Substitutions in a minibinder against Arabidopsis homoarginine-6-hydroxylase

The target is homoarginine-6-hydroxylase 2-ODD-C23.2 from Arabidopsis thaliana.

Target sequence: MVIYHRKVVFTYVRAKRFYHFLNIEMVTDFKSLLPVIDISPLLAKCDDFDMAEDAGVVEVVGKLDRACRDVGFFYVIGHGISDDLINKVKEMTHQFFELPYEEKLKIKITPTAGYRGYQRIGVNFTSGKQDMHEAIDCYREFKQGKHGDIGKVLEGPNQWPGNPQEYKDLMEKYIKLCTDLSRNILRGISLALGGSPYEFEGKMLRDPFWVMRIIGYPGVNQENVIGCGAHTDYGLLTLINQDDDKTALQVKNVDGDWIPAIPIPGSFICNIGDMLTILSNGVYQSTLHKVINNSPKYRVCVAFFYETNFEAEVEPLDIFKEKHPRKETSQVAKRVVYGQHLINKVLTTFANLVENS

Starting binder sequence: SPRLERLIEAARELLKEAKELLKNGDLEELIKMADSLLSDVKSLFSYARMLMEQGDLEAARRLLQLATELINLAQEIVDAALKLNPDSEEAKRLLEEVKKAIDRLEQLLEEIKN

Backbone model:
């Protein structure tokens, strides 16, 4: 770890100095302290039986490995999702959050709505501190009874806004594309860990649950307003689609420093979560991040969380235990039932939301 | 190896689930099952190639026999999906993936003979 960390930091500093010298795209490159990975070579080959041997795939896999070992956050370009769709998702989300409060409440989060729906500004807390955002919580829909008694509380349809009218169809298309993109990135991550491309498509992982948080951060006229307190993501992989004109997301690097995740137009921000940390036998560590708002403008962030199967019992995969053995596995060796942890978080969050209303 | 045994067991459980789903599954369930069967086929092919390179042709042949079972059932599932909706782009894509899997299987079986 120390040698790898020093190599990554040394390479980064040298690359940054080189871009300053060329004075090409200096604002974009200077503002990006996180890796930018063009995954188009990976996507071009991700369905081929021989993808692992492709030189373009090998190069992308190397970049994924370095990013996931270091900060656990990176920009994704060359992802094949159109700028039109990415921007329309944000535009329609802006339109919904601009509606009168009473219109937004028509889809408010309730137990009878499967804990899906709208949450008003100021009812969410992270580590005891109020988060200054509003949100829509959405979850993968599933057939009644599929996940037994534990899944029963999340049964039912998502509550999509009826205004804008096309919102549901747009978001369902977007979710499909994000699901496919996440799976393909995970094939690259599997190769980076030394597995076959398909280690994250095994029995417990091939029918992934997903979560989407559609988040609005009101504009502020003071500095350092907590939009979302520091946390790690629970699942495998997160795709973040955010407004391009404001920097509010901060990421904690391996040195313990908070660094800005400056938006890059047309990109996703991608990060690894707690379940990937477990599955990788701790090789890739999920990353603390927070949202600190300093802007008078309203900011939208649509976060897609690619998870395990709902009923997955998550433990380190055997291949990664063999390739990356660890001395102390007590925390990583604990079996985690994903659906149980999700439901516990949902119920606790809702109870706290009601208490703090 | 424990990895290989887990893969084989997972694939056999998927075959059981697929047979049940073929009886009463809707279009989306059939599509997801075909995807899962083909994903396991890809993993079985990868391990079979590794075993062939190591000279363990008996084990490789066993994995390819299991892959054959998954491919045959994936074909049945995709055919059922196309019967429900002949215009499904997802089912048409999966049909092409089944064809590619059959071609790859034939290549691997020929390599074992030599």
């Amino acid at each position: 770890m120390v040698i790898y960390h020093r190599k990554v930091v040394f390479t980064y500093v040298r690359a940054k100095r080189f871009y300053h010298f060329l004075n090409i795209e200096m604002v974009t490159d200077f503002k990006s302290l996180l890796p930018v990975i063009d995954i188009s070579p990976l996507l071009a080959k991700c369905d081929d039986f021989d993808m692992a041997e492709d030189a373009g795939v090998v190069e992308v896999v190397g970049k994924l490995d370095r990013a996931c070992r270091d900060v656990g956050f990176f920009y994704v370009i060359g992802h094949g999702i159109s700028d039109d769709l990415i921007n329309k998702v944000k535009e329609m989300t802006h339109q919904f959050f601009e509606l009168p409060y009473e219109e937004k409440l028509k889809i408010k989060i309730t137990p009878t709505a499967g804990y899906r729906g709208y949450q008003r500004i100021g009812v969410n807390f992270t580590s005891g501190k109020q988060d200054m955002h509003e949100a829509i919580d959405c979850y993968r829909e599933f057939k009644q009874g599929k996940h037994g008694d534990i899944g029963k509380v999340l049964e039912g349809p998502n509550q999509w806004p009826g205004n804008p009218q096309e919102y549901k169809d747009l978001m369902e298309k977007y979710i499909k594309l994000c699901t496919d993109l996440s799976r393909n990135i995970l094939r690259g991550i599997s190769l980076a860990l030394g597995g076959s491309p398909y280690e994250f498509e095994g029995k417990m992982l091939r029918d992934p649950f997903w979560v989407m948080r559609i988040i609005g951060y009101p504009g502020v006229n003071q500095e350092n307003v907590i939009g979302c307190g520091a946390h790690t993501d629970y699942g495998l992989l997160t795709l973040i689609n955010q407004d391009d004109d404001k920097t509010a997301l901060q990421v904690k690097n391996v040195d313990g420093d908070w660094i800005p995740a400056i938006p890059i137009p047309g990109s996703f921000i991608c990060n690894i979560g707690d379940m990937l940390t477990i599955l990788s036998n701790g090789v890739y560590q999920s990353t603390l991040h927070k949202v600190i708002n300093n802007s008078p403008k309203y900011r939208v962030c649509v976060a897609f969380f690619y998870e395990t199967n709902f009923e997955a019992e998550v433990e380190p995969l055997d291949i990664f235990k063999e390739k990356h053995p660890r001395k102390e596995t007590s925390q990583v060796a604990k079996r985690v039932v994903y659906g149980q942890h999700l439901i516990n978080k949902v119920l606790t969050t809702f109870a706290n939301l009601v208490e703090n209303s | 190896s424990p990895r290989l045994e887990r893969l084989i067991e997972a694939a056999r459980e998927l075959l059981k689930e697929a047979k049940e789903l073929l009886k009463n599954g809707d279009l989306e369930e059939l599509i997801k099952m075909a995807d899962s069967l083909l994903s396991d086929v890809k993993s079985l092919f990868s391990y079979a190639r590794m075993l062939m390179e190591q000279g363990d042709l008996e084990a490789a042949r066993r994995l390819l026999q299991l892959a054959t079972e998954l491919i045959n059932l994936a074909q049945e599932i995709v055919d059922a999906a196309l019967k429900l909706n002949p215009d499904s782009e997802e089912a048409k894509r999966l049909l092409e993936e089944v064809k590619k899997a059959i071609d790859r299987l034939e290549q691997l079986l020929e390599e074992i003979k030599n």

All structures and outcomes reported here are computed predictions that have not been verified by experiment.

Carrying S36W and S39I, the first candidate forms a modelled complex that appears far more stable than that of the starting design, which has no reliable placement on the target. Both positions lie in binder helix 2. Trp36 rests against target Arg206 and Asp207 and hydrogen-bonds to the Arg206 backbone, while Ile39 meets target Tyr198 and Glu201. The larger, more hydrophobic side chains probably anchor the helix by burying surface that serine cannot reach, though their contributions are not separated. This candidate becomes the running best.

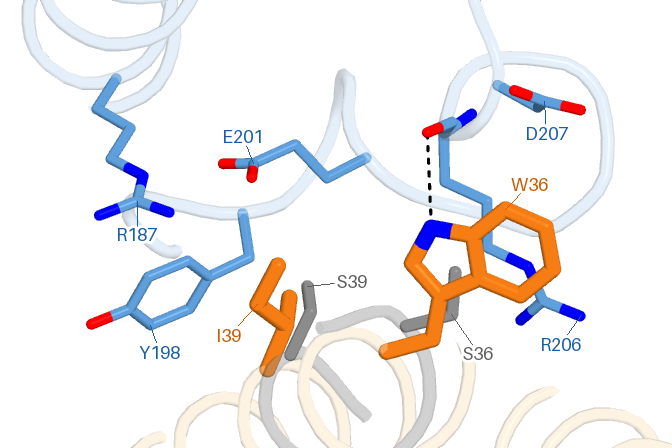
S36W and S39I, with old side chains in gray, new ones in orange and target Arg187, Tyr198, Glu201, Arg206 and Asp207 in blue. Each close-up shows one of several predicted models, with close polar atoms joined by dashes; some don't hold up in repeat predictions, and the text doesn't count them.

With K42V and S43N in helix 2 and K100W in helix 4, predicted affinity for the target decreases sharply. In the running best, binder Lys42 hydrogen-bonds to the backbone of target Asp47 and lies against Phe49 and Tyr198. Binder Ser43 also touches that tyrosine, and binder Lys100 that phenylalanine. After the substitutions, the binder has no dependable position. Valine lacks the reach and the amino group of lysine, which may matter, but any of the three changes could be responsible. None is kept.

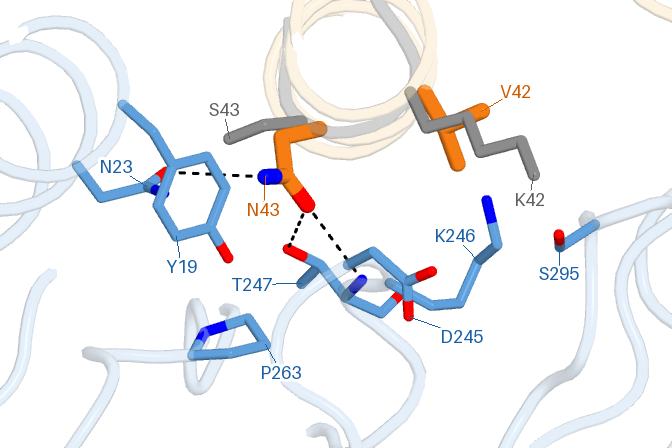
K42V and S43N, with the old binder laid onto the new pose and target residues including Tyr19, Asn23, Asp245 and Lys246.

With W36Y, I39W and K42M, all in helix 2, modelled binding weakens greatly. The binder again lacks a well-defined placement, so the former contacts of these positions around target Arg206, Tyr198 and Asp47 have no clear replacements. Tyrosine may not reproduce the tryptophan hydrogen bond, tryptophan may be too bulky at position 39, and methionine cannot donate the hydrogen bond that lysine does. These possibilities cannot be told apart, and the candidate is dropped.

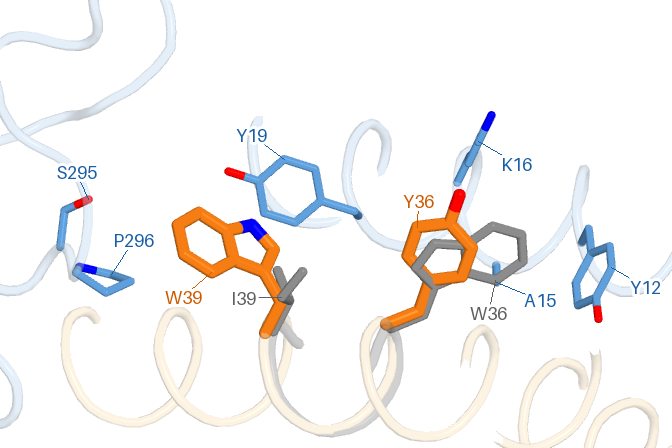
W36Y and I39W, with the old binder laid onto the new pose and target residues including Tyr12, Ala15, Lys16 and Tyr19.

The model suggests that L27Y, S43Y and S46F, all in helix 2, leave affinity slightly higher than before. Tyr43 retains the serine's contact with target Tyr198 and adds packing and a hydrogen bond with Glu199. Binder Ser46 only grazes target Ser196 and Pro197, whereas Phe46 sits against both, and binder Tyr47 now also meets Ser196. Position 27 has no lasting contact in either form. Aromatic coverage of this target loop is therefore the likelier source of the gain. All three substitutions are carried forward.

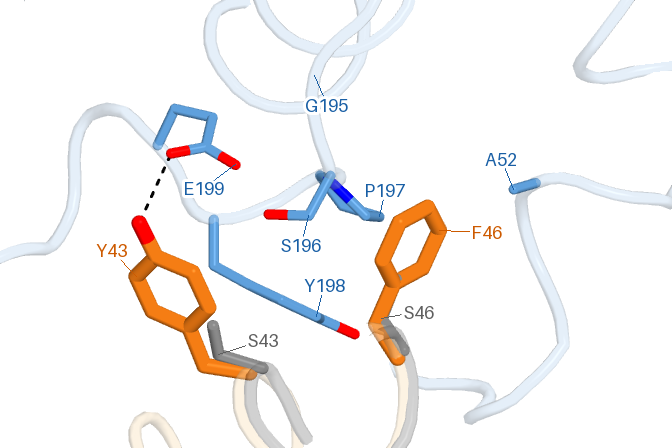
S43Y and S46F with target Ala52 and the stretch from Gly195 to Glu199.

For E9R and A10R in helix 1, predicted binding is about steady. Position 9 stays free of the target. Unlike alanine, Arg10 reaches target Gly202 and hydrogen-bonds to the backbone of Tyr198 and Glu201, and binder Arg6 gains a salt bridge to target Glu322. However, Arg10 lies near the positive target Arg206, and binder Glu13 loses its salt bridge to target Lys203. Gains and losses may cancel, and the running best stands.

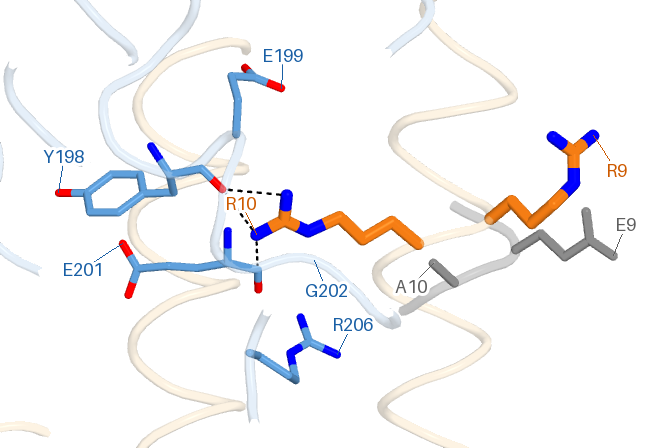
E9R and A10R with target Tyr198, Glu199, Glu201, Gly202 and Arg206.

In silico, E9Q, A10R and E13Q should not appreciably alter affinity. Arg10 makes the same backbone hydrogen bonds, again near target Arg206, and Gln9 has no regular partner. Neutral Gln13 only brushes target Lys203, where glutamate forms a salt bridge, and binder Tyr43 loses contact with target Glu199. These losses may offset the new contacts. The substitutions are not retained.

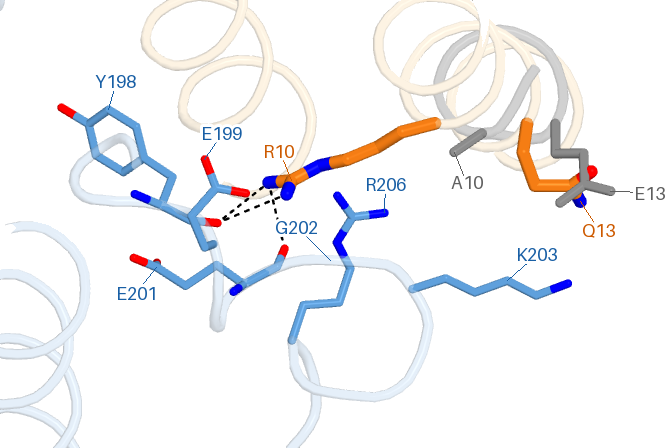
A10R and E13Q with target residues including Tyr198, Glu201, Lys203 and Arg206.

Carrying A10Q, the modelled complex appears about as stable as the running best. Glutamine adds only a glancing contact with target Lys203 and makes none of the backbone hydrogen bonds seen with arginine. Ala10 stays in place.

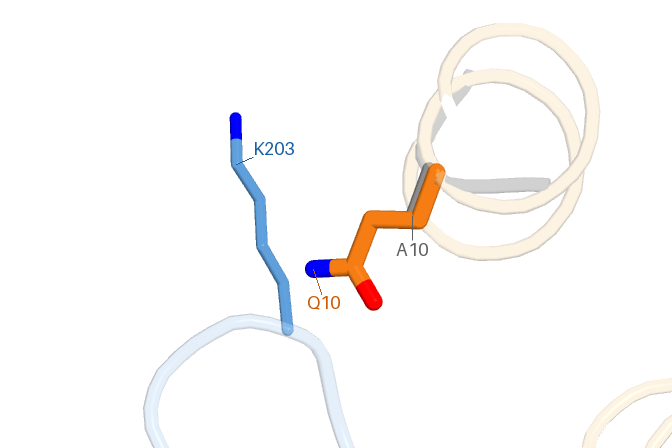
A10Q with target Lys203.

Given A10R and N24E, affinity is expected to stay roughly put. Position 24, in helix 1, does not engage the target as either residue. Arg10 again bonds to the target backbone close to Arg206, while binder Arg3 leaves target Ile319 and lies near the like-charged Lys323. Binder Tyr43 also loses its hydrogen bond to target Glu199. Repulsion and lost contacts may balance the additions, and neither substitution is adopted.

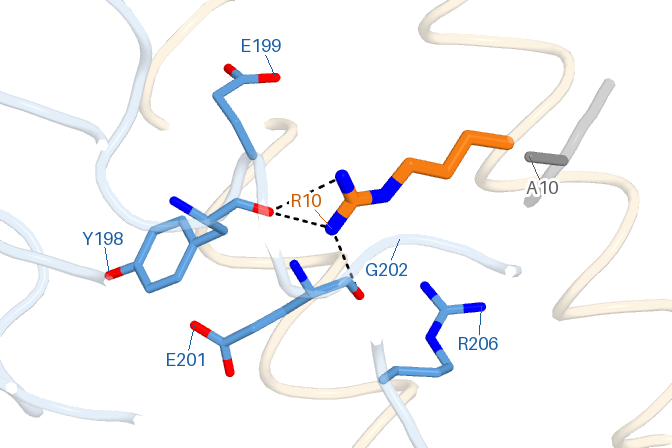
A10R with target Tyr198, Glu199, Glu201, Gly202 and Arg206.

With A10R alone, predicted binding improves slightly. Arg10 hydrogen-bonds to the backbone of target Tyr198 and Glu201 and rests on Gly202. Binder Arg6 gains contacts with target Asp318 and Glu322, and binder Phe46 with target Ala52, although Tyr43 parts from target Glu199. The close approach to target Arg206 seen in the earlier Arg10 candidates is absent, which may explain the small difference. This candidate becomes the running best.

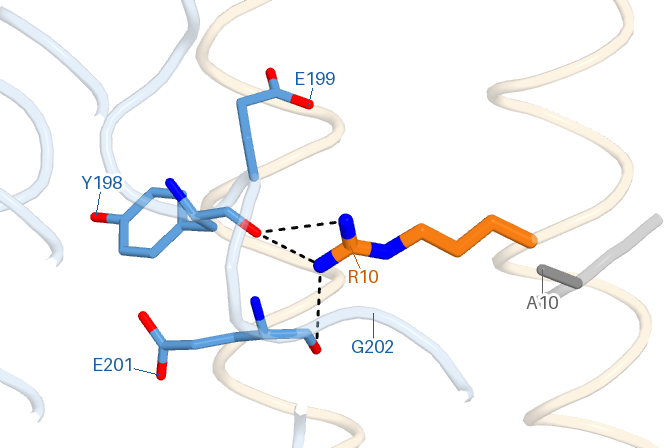
A10R with target Tyr198, Glu199, Glu201 and Gly202.

The model suggests that E9R, M50R and Q54E leave affinity about where it was. None of the original residues holds the target, and of the new ones only Arg50, in helix 2, does so, through a salt bridge to target Glu53. Binder Arg6 meanwhile loses a salt bridge to target Asp318. The candidate is set aside.

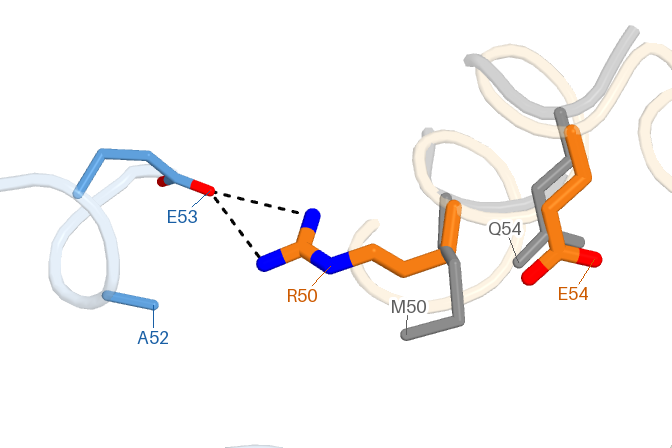
M50R and Q54E with target Ala52 and Glu53.

For E53Y in helix 2, computed binding is essentially steady. Binder Glu53 sits near a target glutamate that is also numbered 53. Tyrosine removes this pairing of like charges but makes only faint contact, which suggests that the repulsion costs little. The substitution is not kept.

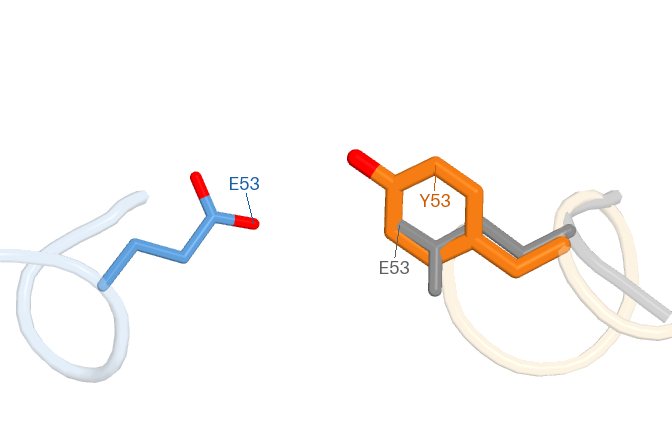
Binder E53Y with target Glu53.

In silico, E9R, L44M and Q54E should leave affinity largely unaltered. These positions in helices 1 and 2 make no persistent target contact before or after. Elsewhere, binder Lys32 and Tyr43 gain some packing, while binder Arg6 and Glu13 lose salt bridges to target Asp318 and Lys203, respectively. These indirect shifts bring no evident advantage, and the running best is unchanged.

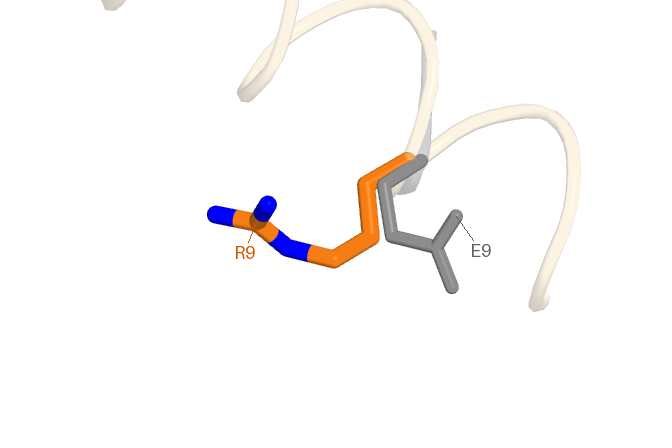
E9R, with no target residue close enough to be drawn.

Carrying E9R, E53K and Q54E, the predicted complex appears about as stable as the running best. Binder Lys53 turns the repulsion with target Glu53 into a salt bridge, while positions 9 and 54 remain unengaged. Binder Arg6 again loses its bridge to target Asp318. As with tyrosine, changing the charge at position 53 seems to matter little, and the candidate is not carried forward.

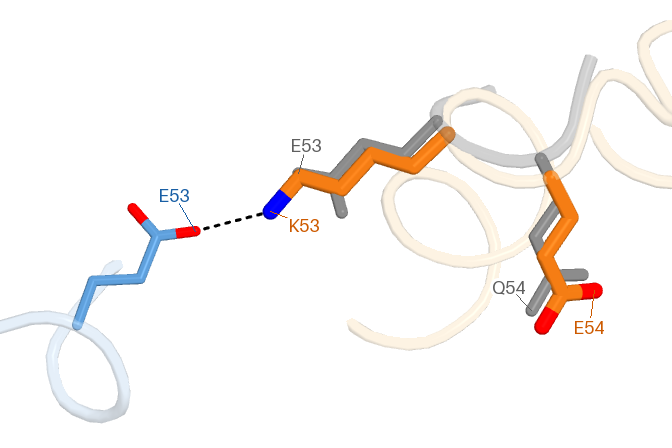
Binder E53K and Q54E with target Glu53.

Given M50R alone, affinity is expected to stay about the same. Arg50 forms the salt bridge to target Glu53 that methionine cannot, and binder Phe46 loses contact with target Gly195. No candidate that pairs a positive charge with this glutamate shows a clear gain, perhaps because water competes well for both charges. Met50 is retained.

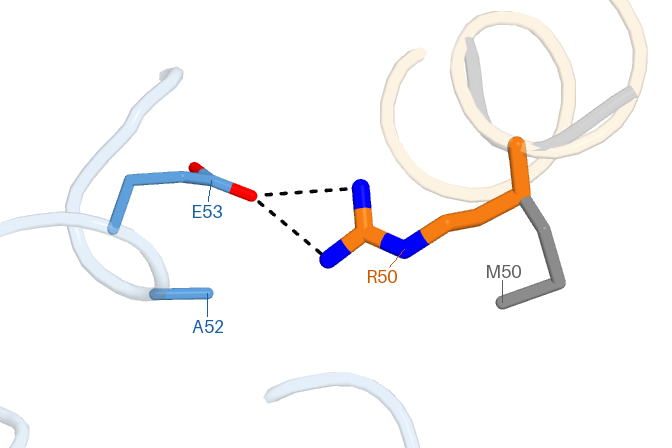
M50R with target Ala52 and Glu53.

The best design overall carries A10R, L27Y, S36W, S39I, S43Y and S46F. Its interface is modelled with confidence, and it is predicted to bind far better than the starting design.

Final binder sequence: SPRLERLIERARELLKEAKELLKNGDYEELIKMADWLLIDVKYLFFYARMLMEQGDLEAARRLLQLATELINLAQEIVDAALKLNPDSEEAKRLLEEVKKAIDRLEQLLEEIKN

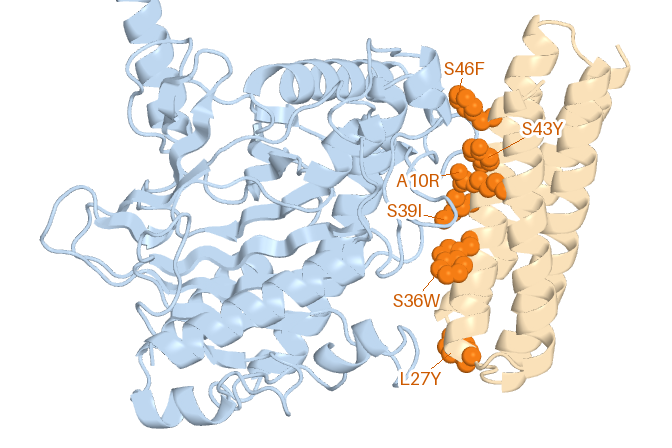
The whole final complex, with the target in pale blue, the binder in pale orange and side chains that differ from the start as orange spheres.

The predictions favor a binder whose helix 2 lays hydrophobic and aromatic side chains along the target loop residues between Gly195 and Asp207. Binder Trp36, an aromatic hydrogen-bond donor, and aliphatic Ile39 together give the large predicted gain. Aromatic residues at binder positions 43 and 46 accompany a slight one. Arginine at position 10, which reaches the target backbone, adds a little, though only when introduced alone. Around this core, binder Lys42, Phe45, Lys100 and Arg104 contact target Phe49, and salt bridges include binder Arg6 with target Asp318 and Glu322 and binder Glu13 with target Lys203.

The predictions argue against having serine at both positions 36 and 39, and against the combinations K42V, S43N, K100W and W36Y, I39W, K42M. Both combinations remove Lys42, so keeping this long hydrogen-bond donor is prudent, although its role is not isolated. Extra charge pairing with target Glu53 and changes at the noncontacting binder positions 9, 24, 44 and 54 offer no clear predicted benefit.